Mutations at the interface of a minibinder and a MazF family protein

A loop valine, flanked by backbone groups available for hydrogen bonding, marks this site on the target, a MazF family transcriptional regulator from Euryarchaeota. The binder is a helical minibinder of 69 residues.

Target sequence: MLVKGKIVLIPFPFTDLTTSKLRPTLILLERRKDVVGVFISSRVPEEPSQTEVVVEEDHPEFRQTGLKKSSVIRLDKVATISKDLLVGEIGEVGPSLKKTINERLRELYSL

Starting design: LEEELKRILREIRAELERLKKAGDEKRLLKAAKRWNAYFRGLVSENPGSEIIESAYREYADIAREIQNQ

A model of the two together, with the target as the first chain:
Amino acid sequence: MLVKGKIVLIPFPFTDLTTSKLRPTLILLERRKDVVGVFISSRVPEEPSQTEVVVEEDHPEFRQTGLKKSSVIRLDKVATISKDLLVGEIGEVGPSLKKTINERLRELYSL
Amino acid sequence: LEEELKRILREIRAELERLKKAGDEKRLLKAAKRWNAYFRGLVSENPGSEIIESAYREYADIAREIQNQ
């Protein structure tokens, strides 16, 4: 099953799953038994850094993300996560958001 | 199929709410993961089905709502 570009729910923190909350996570890479994703937060900073991509509620692609309110994709909060921990899929990033995210990823992770 | 999925979603909500109210967070997470596996299987077996994909998204919303209370 292909989940790249999907926004999924992951229990976090991983150290105590019995008290964890489900956090939206954008999947960047799918491997056989795990995925690589970046966490999404509803705590939108006043001045987003270059590691932060804001998705406002009025963005044309907002509804398809499955996010409930304006959020920030934190491109520096990267995790490799077992597929067994995925609890659900709530949406996906659309073409405009993909373009923005891909441009930012190139800038951030170029060596 | 659609009415059957609606019935299943109502049962899932009742089960997850009961576990949340009981404070049984370990069983709550386990149940959510089991239902996620169920829906991922349905989506895999029925690629492109809007009815099944819509039900899966609704399941995910229920799980997020209840788990994050």

Binder helix 2 lies against that valine, target V87, and the loop carrying target L17 and T18. Helix 3 crosses the target's nonpolar strand residues L9, L22 and I90, along with its charged K68 and E89. All structures and binding effects described here are computed, and none is measured.

Step 1. E25→D and A32→L alter helix 2, where E25 touches target T18 and A32 touches target V87. The variant scores above the starting design and becomes the working design. Both new residues keep the same partners. Leucine probably covers the valine more fully than alanine, although its effect is not separated from that of D25.

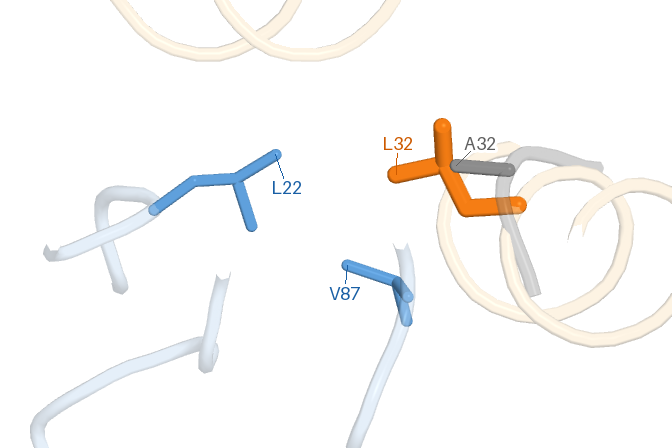
Binder A32→L near target L22 and V87, with the old side chain gray, the new one orange and target residues blue. Each close-up shows one of several predicted models, with close polar atoms joined by dashes; only those that persist from model to model count as bonds in the text.

Step 2. D25→Q changes the residue against target T18, while N36→L replaces an asparagine that rests on target V87 and hydrogen bonds to the backbone of target L86 and G88. Predicted binding is much weaker, and the variant cannot be placed reliably. Leucine's side chain cannot form those hydrogen bonds, a likely cause.

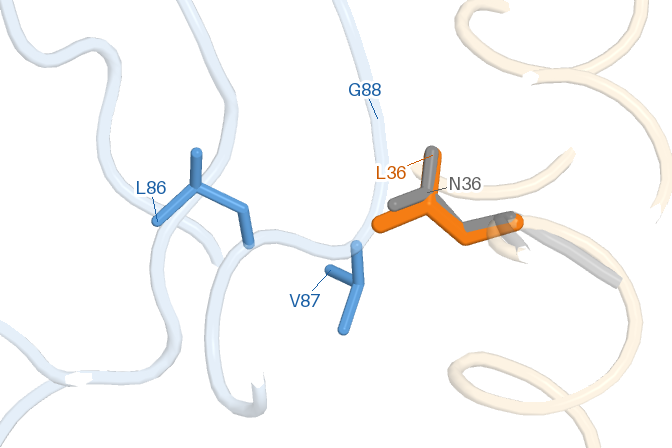
Binder N36→L, overlaid on the earlier pose, with target L86, V87 and G88.

Step 3. L32→W enlarges the residue on target V87. On helix 3, R57→E replaces an arginine that forms a salt bridge with target E89, touches target I90 and lies near the like charge of target K6. Predicted affinity falls sharply, leaving the binding geometry uncertain. Glutamate may repel target E89, and tryptophan may be too large.

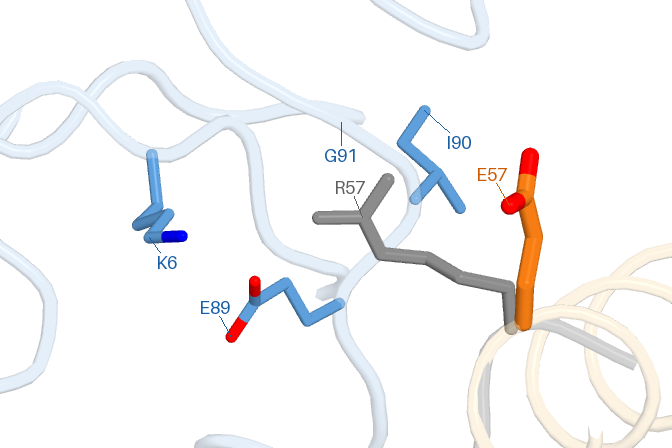
Binder R57→E, overlaid on the earlier pose, with target K6, E89, I90 and G91.

Step 4. A60→P and D61→I change neighbors in helix 3. A60 sits against target G88, E89 and I90, and D61 forms a salt bridge with target K68. The variant scores far below the working design and has no dependable placement. Proline plausibly distorts the helix, while isoleucine cannot pair with the lysine's charge.

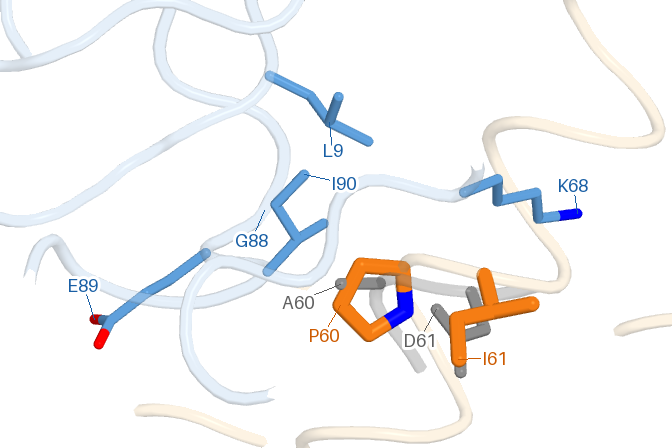
Binder A60→P and D61→I with target L9, K68, G88, E89 and I90.

Step 5. N36→E replaces the amide bonded to the backbone around target V87, and Y56→M replaces a helix 3 ring lying on target E89. This is expected to be a much weaker binder, and its orientation is unresolved. Charged glutamate lacks asparagine's hydrogen bond donor, so it probably suits the loop's carbonyl groups poorly.

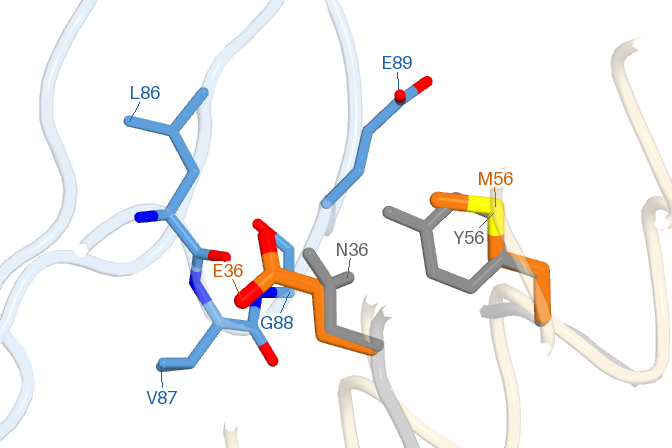
Binder N36→E and Y56→M, overlaid on the earlier pose, with target L86 through E89.

Step 6. R57→E reverses the charge paired with target E89, and A60→K lengthens the residue against target G88, E89 and I90. Predicted affinity falls steeply, and no trustworthy complex emerges. Besides the possible repulsion between glutamates, lysine may find too little room where the helix runs close to the target.

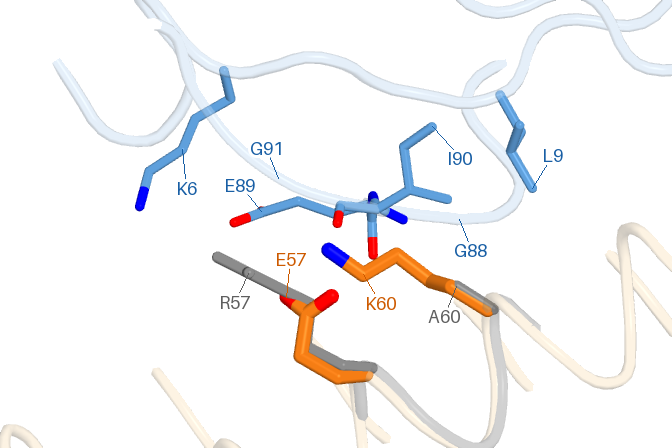
Binder R57→E and A60→K, overlaid on the earlier pose, with target K6, L9 and G88 through G91.

Step 7. L29→F changes a helix 2 leucine touching target P11 and L17, while Y56→A removes the ring on target E89. The pair scores far below the working design. With the pose in doubt, contacts offer no explanation, though crowding by phenylalanine or loss of the tyrosine's surface could contribute.

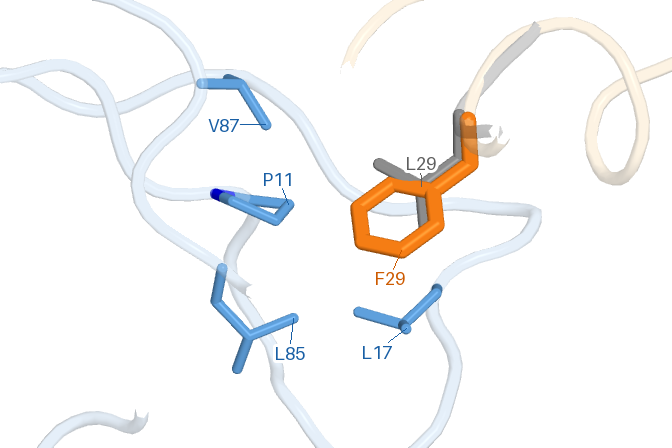
Binder L29→F, overlaid on the earlier pose, with target P11, L17, L85 and V87.

Step 8. R57→M removes the charge facing target E89, and A60→G removes the methyl group against target G88, E89 and I90. Predicted binding is far weaker, with no reliable arrangement of the chains. Losing the salt bridge is a plausible cause, but this pair cannot show what glycine itself does.

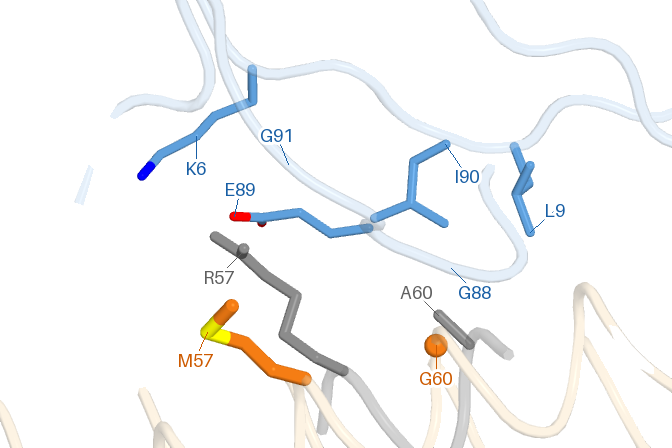
Binder R57→M and A60→G with target K6, L9 and G88 through G91.

Step 9. R64→E and N68→D make the end of helix 3 acidic. R64 lies along target L9, K68 and I90 and hydrogen bonds to the backbone of target G66, while N68 bonds to that of target L22. A large fall in predicted affinity follows, and the new contacts are uncertain. Carboxylates are probably costly to bury against these largely nonpolar strand residues.

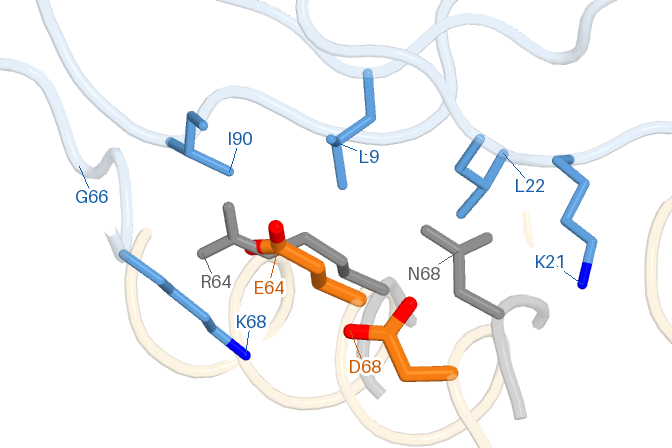
Binder R64→E and N68→D with target L9, K21, L22, G66, K68 and I90.

Step 10. L32→A restores the original residue on target V87, and K33→L replaces a helix 2 lysine that only grazes target D84, L85 and V87. The variant scores below the working design. L33 settles against target L85 and V87, but A32 hardly reaches the valine. Binder A60 also loses contact with target E89, D61 its salt bridge to target K68, and Q67 its hydrogen bond to the backbone of target S20. Moving the leucine along by one position may shift how the whole binder sits.

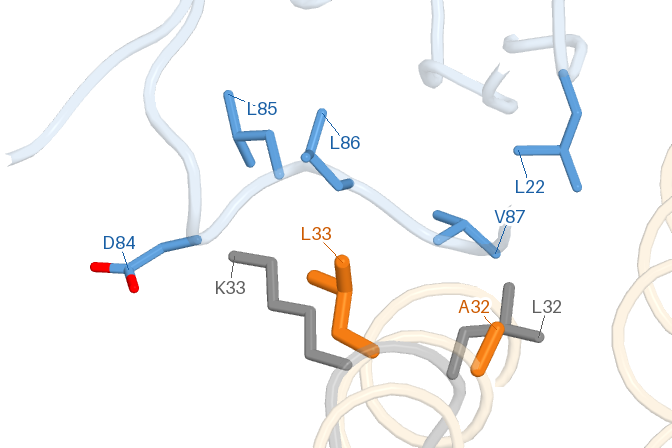
Binder K33→L and L32→A with target L22 and D84 through V87.

Step 11. D25→N and D61→Q put neutral amides in place of the acids that touch target T18 and pair with target K68, respectively. Predicted binding is weaker, and the placement is doubtful. The loss may reflect giving up a charge attraction with nothing to compensate for it.

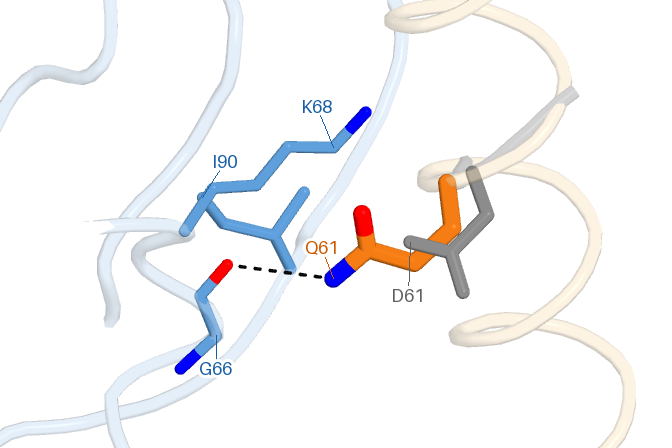
Binder D61→Q with target G66, K68 and I90.

Step 12. R57→E and R64→W replace the arginine paired with target E89 and the one lying along target L9, K68 and I90. The result is expected to be a much weaker binder, with no well-defined pose. Charge reversal at position 57 could be enough to explain this, so tryptophan's own effect remains unclear.

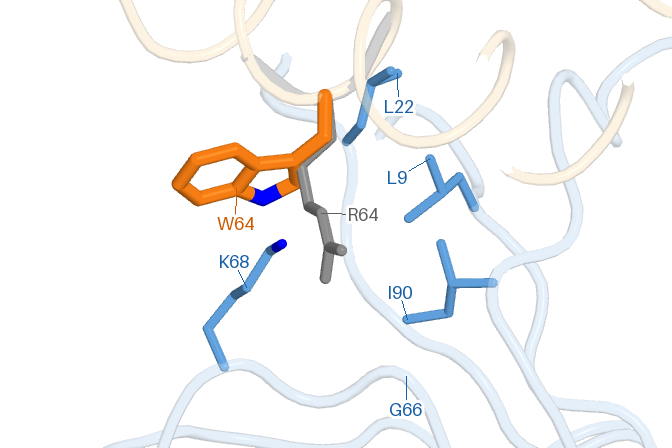
Binder R64→W, overlaid on the earlier pose, with target L9, L22, G66, K68 and I90.

Step 13. Y59→D and R64→K change helix 3 residues that hydrogen bond to the target backbone, at V87 and G66 respectively. Predicted affinity falls greatly, and contacts cannot be assigned with confidence. Aspartate is probably too short to stand in for tyrosine and lacks its hydroxyl donor. Lysine, meanwhile, would keep a positive charge near target K68.

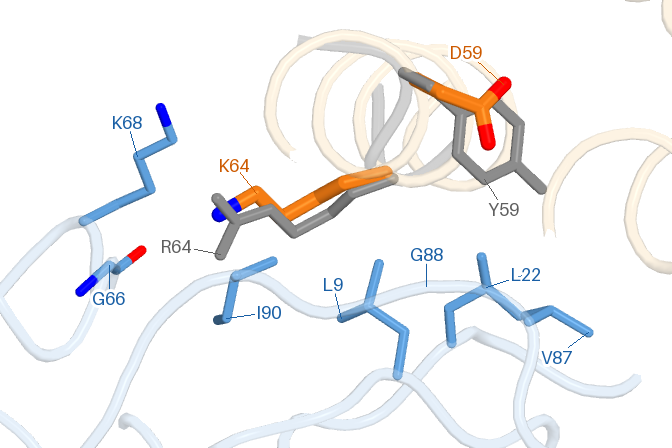
Binder R64→K and Y59→D, overlaid on the earlier pose, with target L9, G66, K68, V87, G88 and I90.

Step 14. Y56→D replaces the ring on target E89, and R64→M replaces the arginine along target L9, K68 and I90. This variant scores below the working design. M64 keeps that packing without the hydrogen bond to target G66, and D56 finds no lasting partner. Binder L29 leaves target P11, N36 loses its bond to target G88, and R57 is no longer close to target K6. Since methionine seems to be accommodated, an acid near target E89 may be the greater liability.

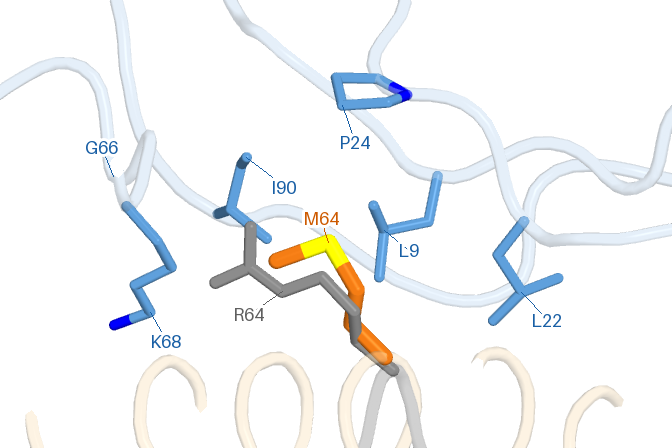
Binder R64→M with target L9, L22, P24, G66, K68 and I90.

Step 15. R57→Q and D61→G remove the charges that pair with target E89 and K68, respectively. Predicted binding is weaker, so the working design is still that of step 1. The modelled complex is unreliable. Giving up both salt bridges may be responsible, though they need not matter equally.

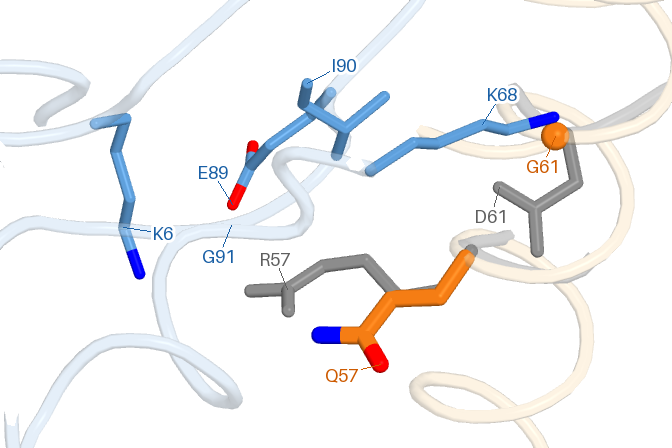
Binder R57→Q and D61→G with target K6, K68, E89, I90 and G91.

Step 16. L29→D changes the leucine on target P11 and L17, and N36→V changes the asparagine bonded to the backbone of target L86 and G88. Predicted affinity falls a long way, and no clear binding mode remains. Both mutations appear chemically mismatched, with a charge facing nonpolar residues and a hydrocarbon facing polar backbone.

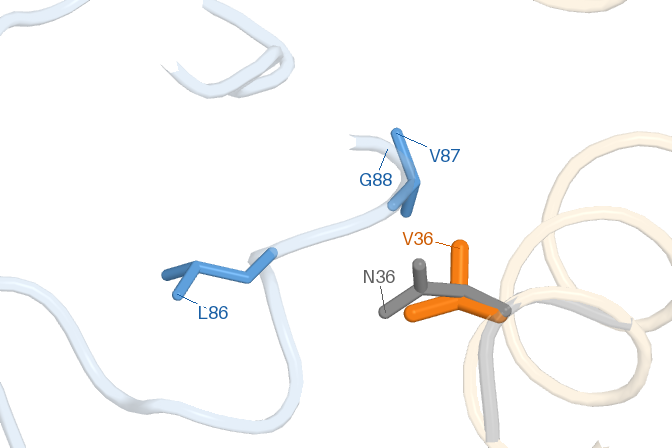
Binder N36→V, overlaid on the earlier pose, with target L86, V87 and G88.

Step 17. A60→G trims the residue against target G88, E89 and I90. Q67→V replaces a helix 3 glutamine that touches target L22 and hydrogen bonds to the backbone of target S20. The variant scores far above the working design and takes its place. V67 rests on target L22, while G60 only brushes target L9, E89 and I90. Binder R57 gains packing against target E89 and a salt bridge to target E92, although binder E53 nears the like charge of target E89 and L29 loses target P11. Glycine may let the helix settle in a way that benefits R57, which step 8 lacked. Valine's nonpolar match to the target leucine could also account for the gain.

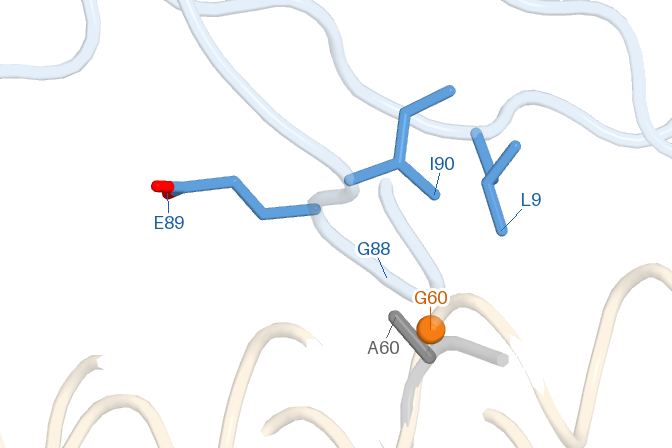
Binder A60→G with target L9, G88, E89 and I90.

Step 18. D61→G removes the acid paired with target K68, and R64→F replaces an arginine that now rests on target L9 and P24. Predicted affinity rises, and both mutations are kept. F64 contacts target L9, P24, K68 and I90, while G61 scarcely meets target K68 and I90. Binder L29 regains target P11, V67 reaches target K21, and N68 shifts its packing from target K21 to L22. The ring probably suits this nonpolar patch, and removing the positive charge near target K68 may make D61 dispensable.

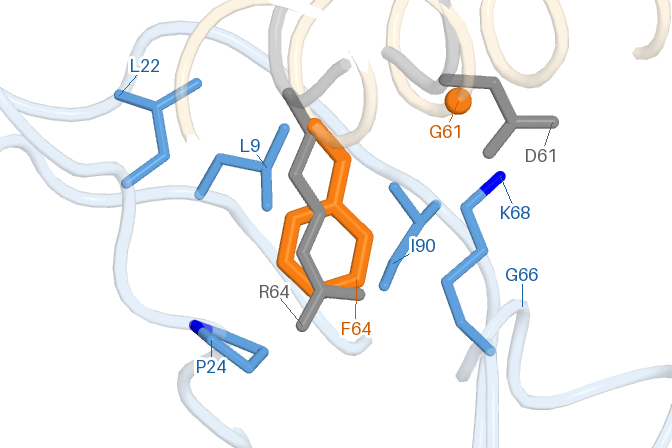
Binder R64→F and D61→G with target L9, L22, P24, G66, K68 and I90.

The best design overall is that of step 18, carrying E25→D, A32→L, A60→G, D61→G, R64→F and Q67→V. It is expected to be a much stronger binder than the starting design, and its interface is predicted with confidence.

Final design: LEEELKRILREIRAELERLKKAGDDKRLLKALKRWNAYFRGLVSENPGSEIIESAYREYGGIAFEIVNQ

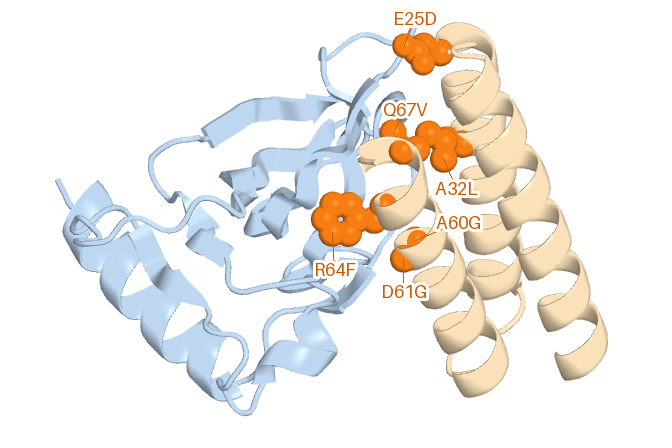
The final complex, with the target pale blue, the binder pale orange and side chains that differ from the start as orange spheres.

The predictions favor a binder that combines nonpolar packing with hydrogen bonds to the target backbone, although the mutations all come in pairs and single-position preferences are inferred. On helix 2, they favor leucine at 29 against target P11 and the D16 to T19 loop, leucine at 32 against target L22 and V87, and asparagine at 36 for the backbone of target L86 and G88.

On helix 3, they favor tyrosine at 56 over target G88 and E89, tyrosine at 59 for the backbone of target V87, and arginine at 57 for target E89 and E92. Glycine at 60 is favored together with valine at 67, which covers target K21 and L22. Glycine at 61 is favored together with phenylalanine at 64, which covers the patch around target L9, P24 and I90. Asparagine at 68 bonds to the backbone of target L22.

Every variant that replaces binder N36, Y56 or R57 has weaker predicted binding. The predictions also argue against proline or a long side chain at 60, and against acids at 29, 56, 57, 59, 64 and 68.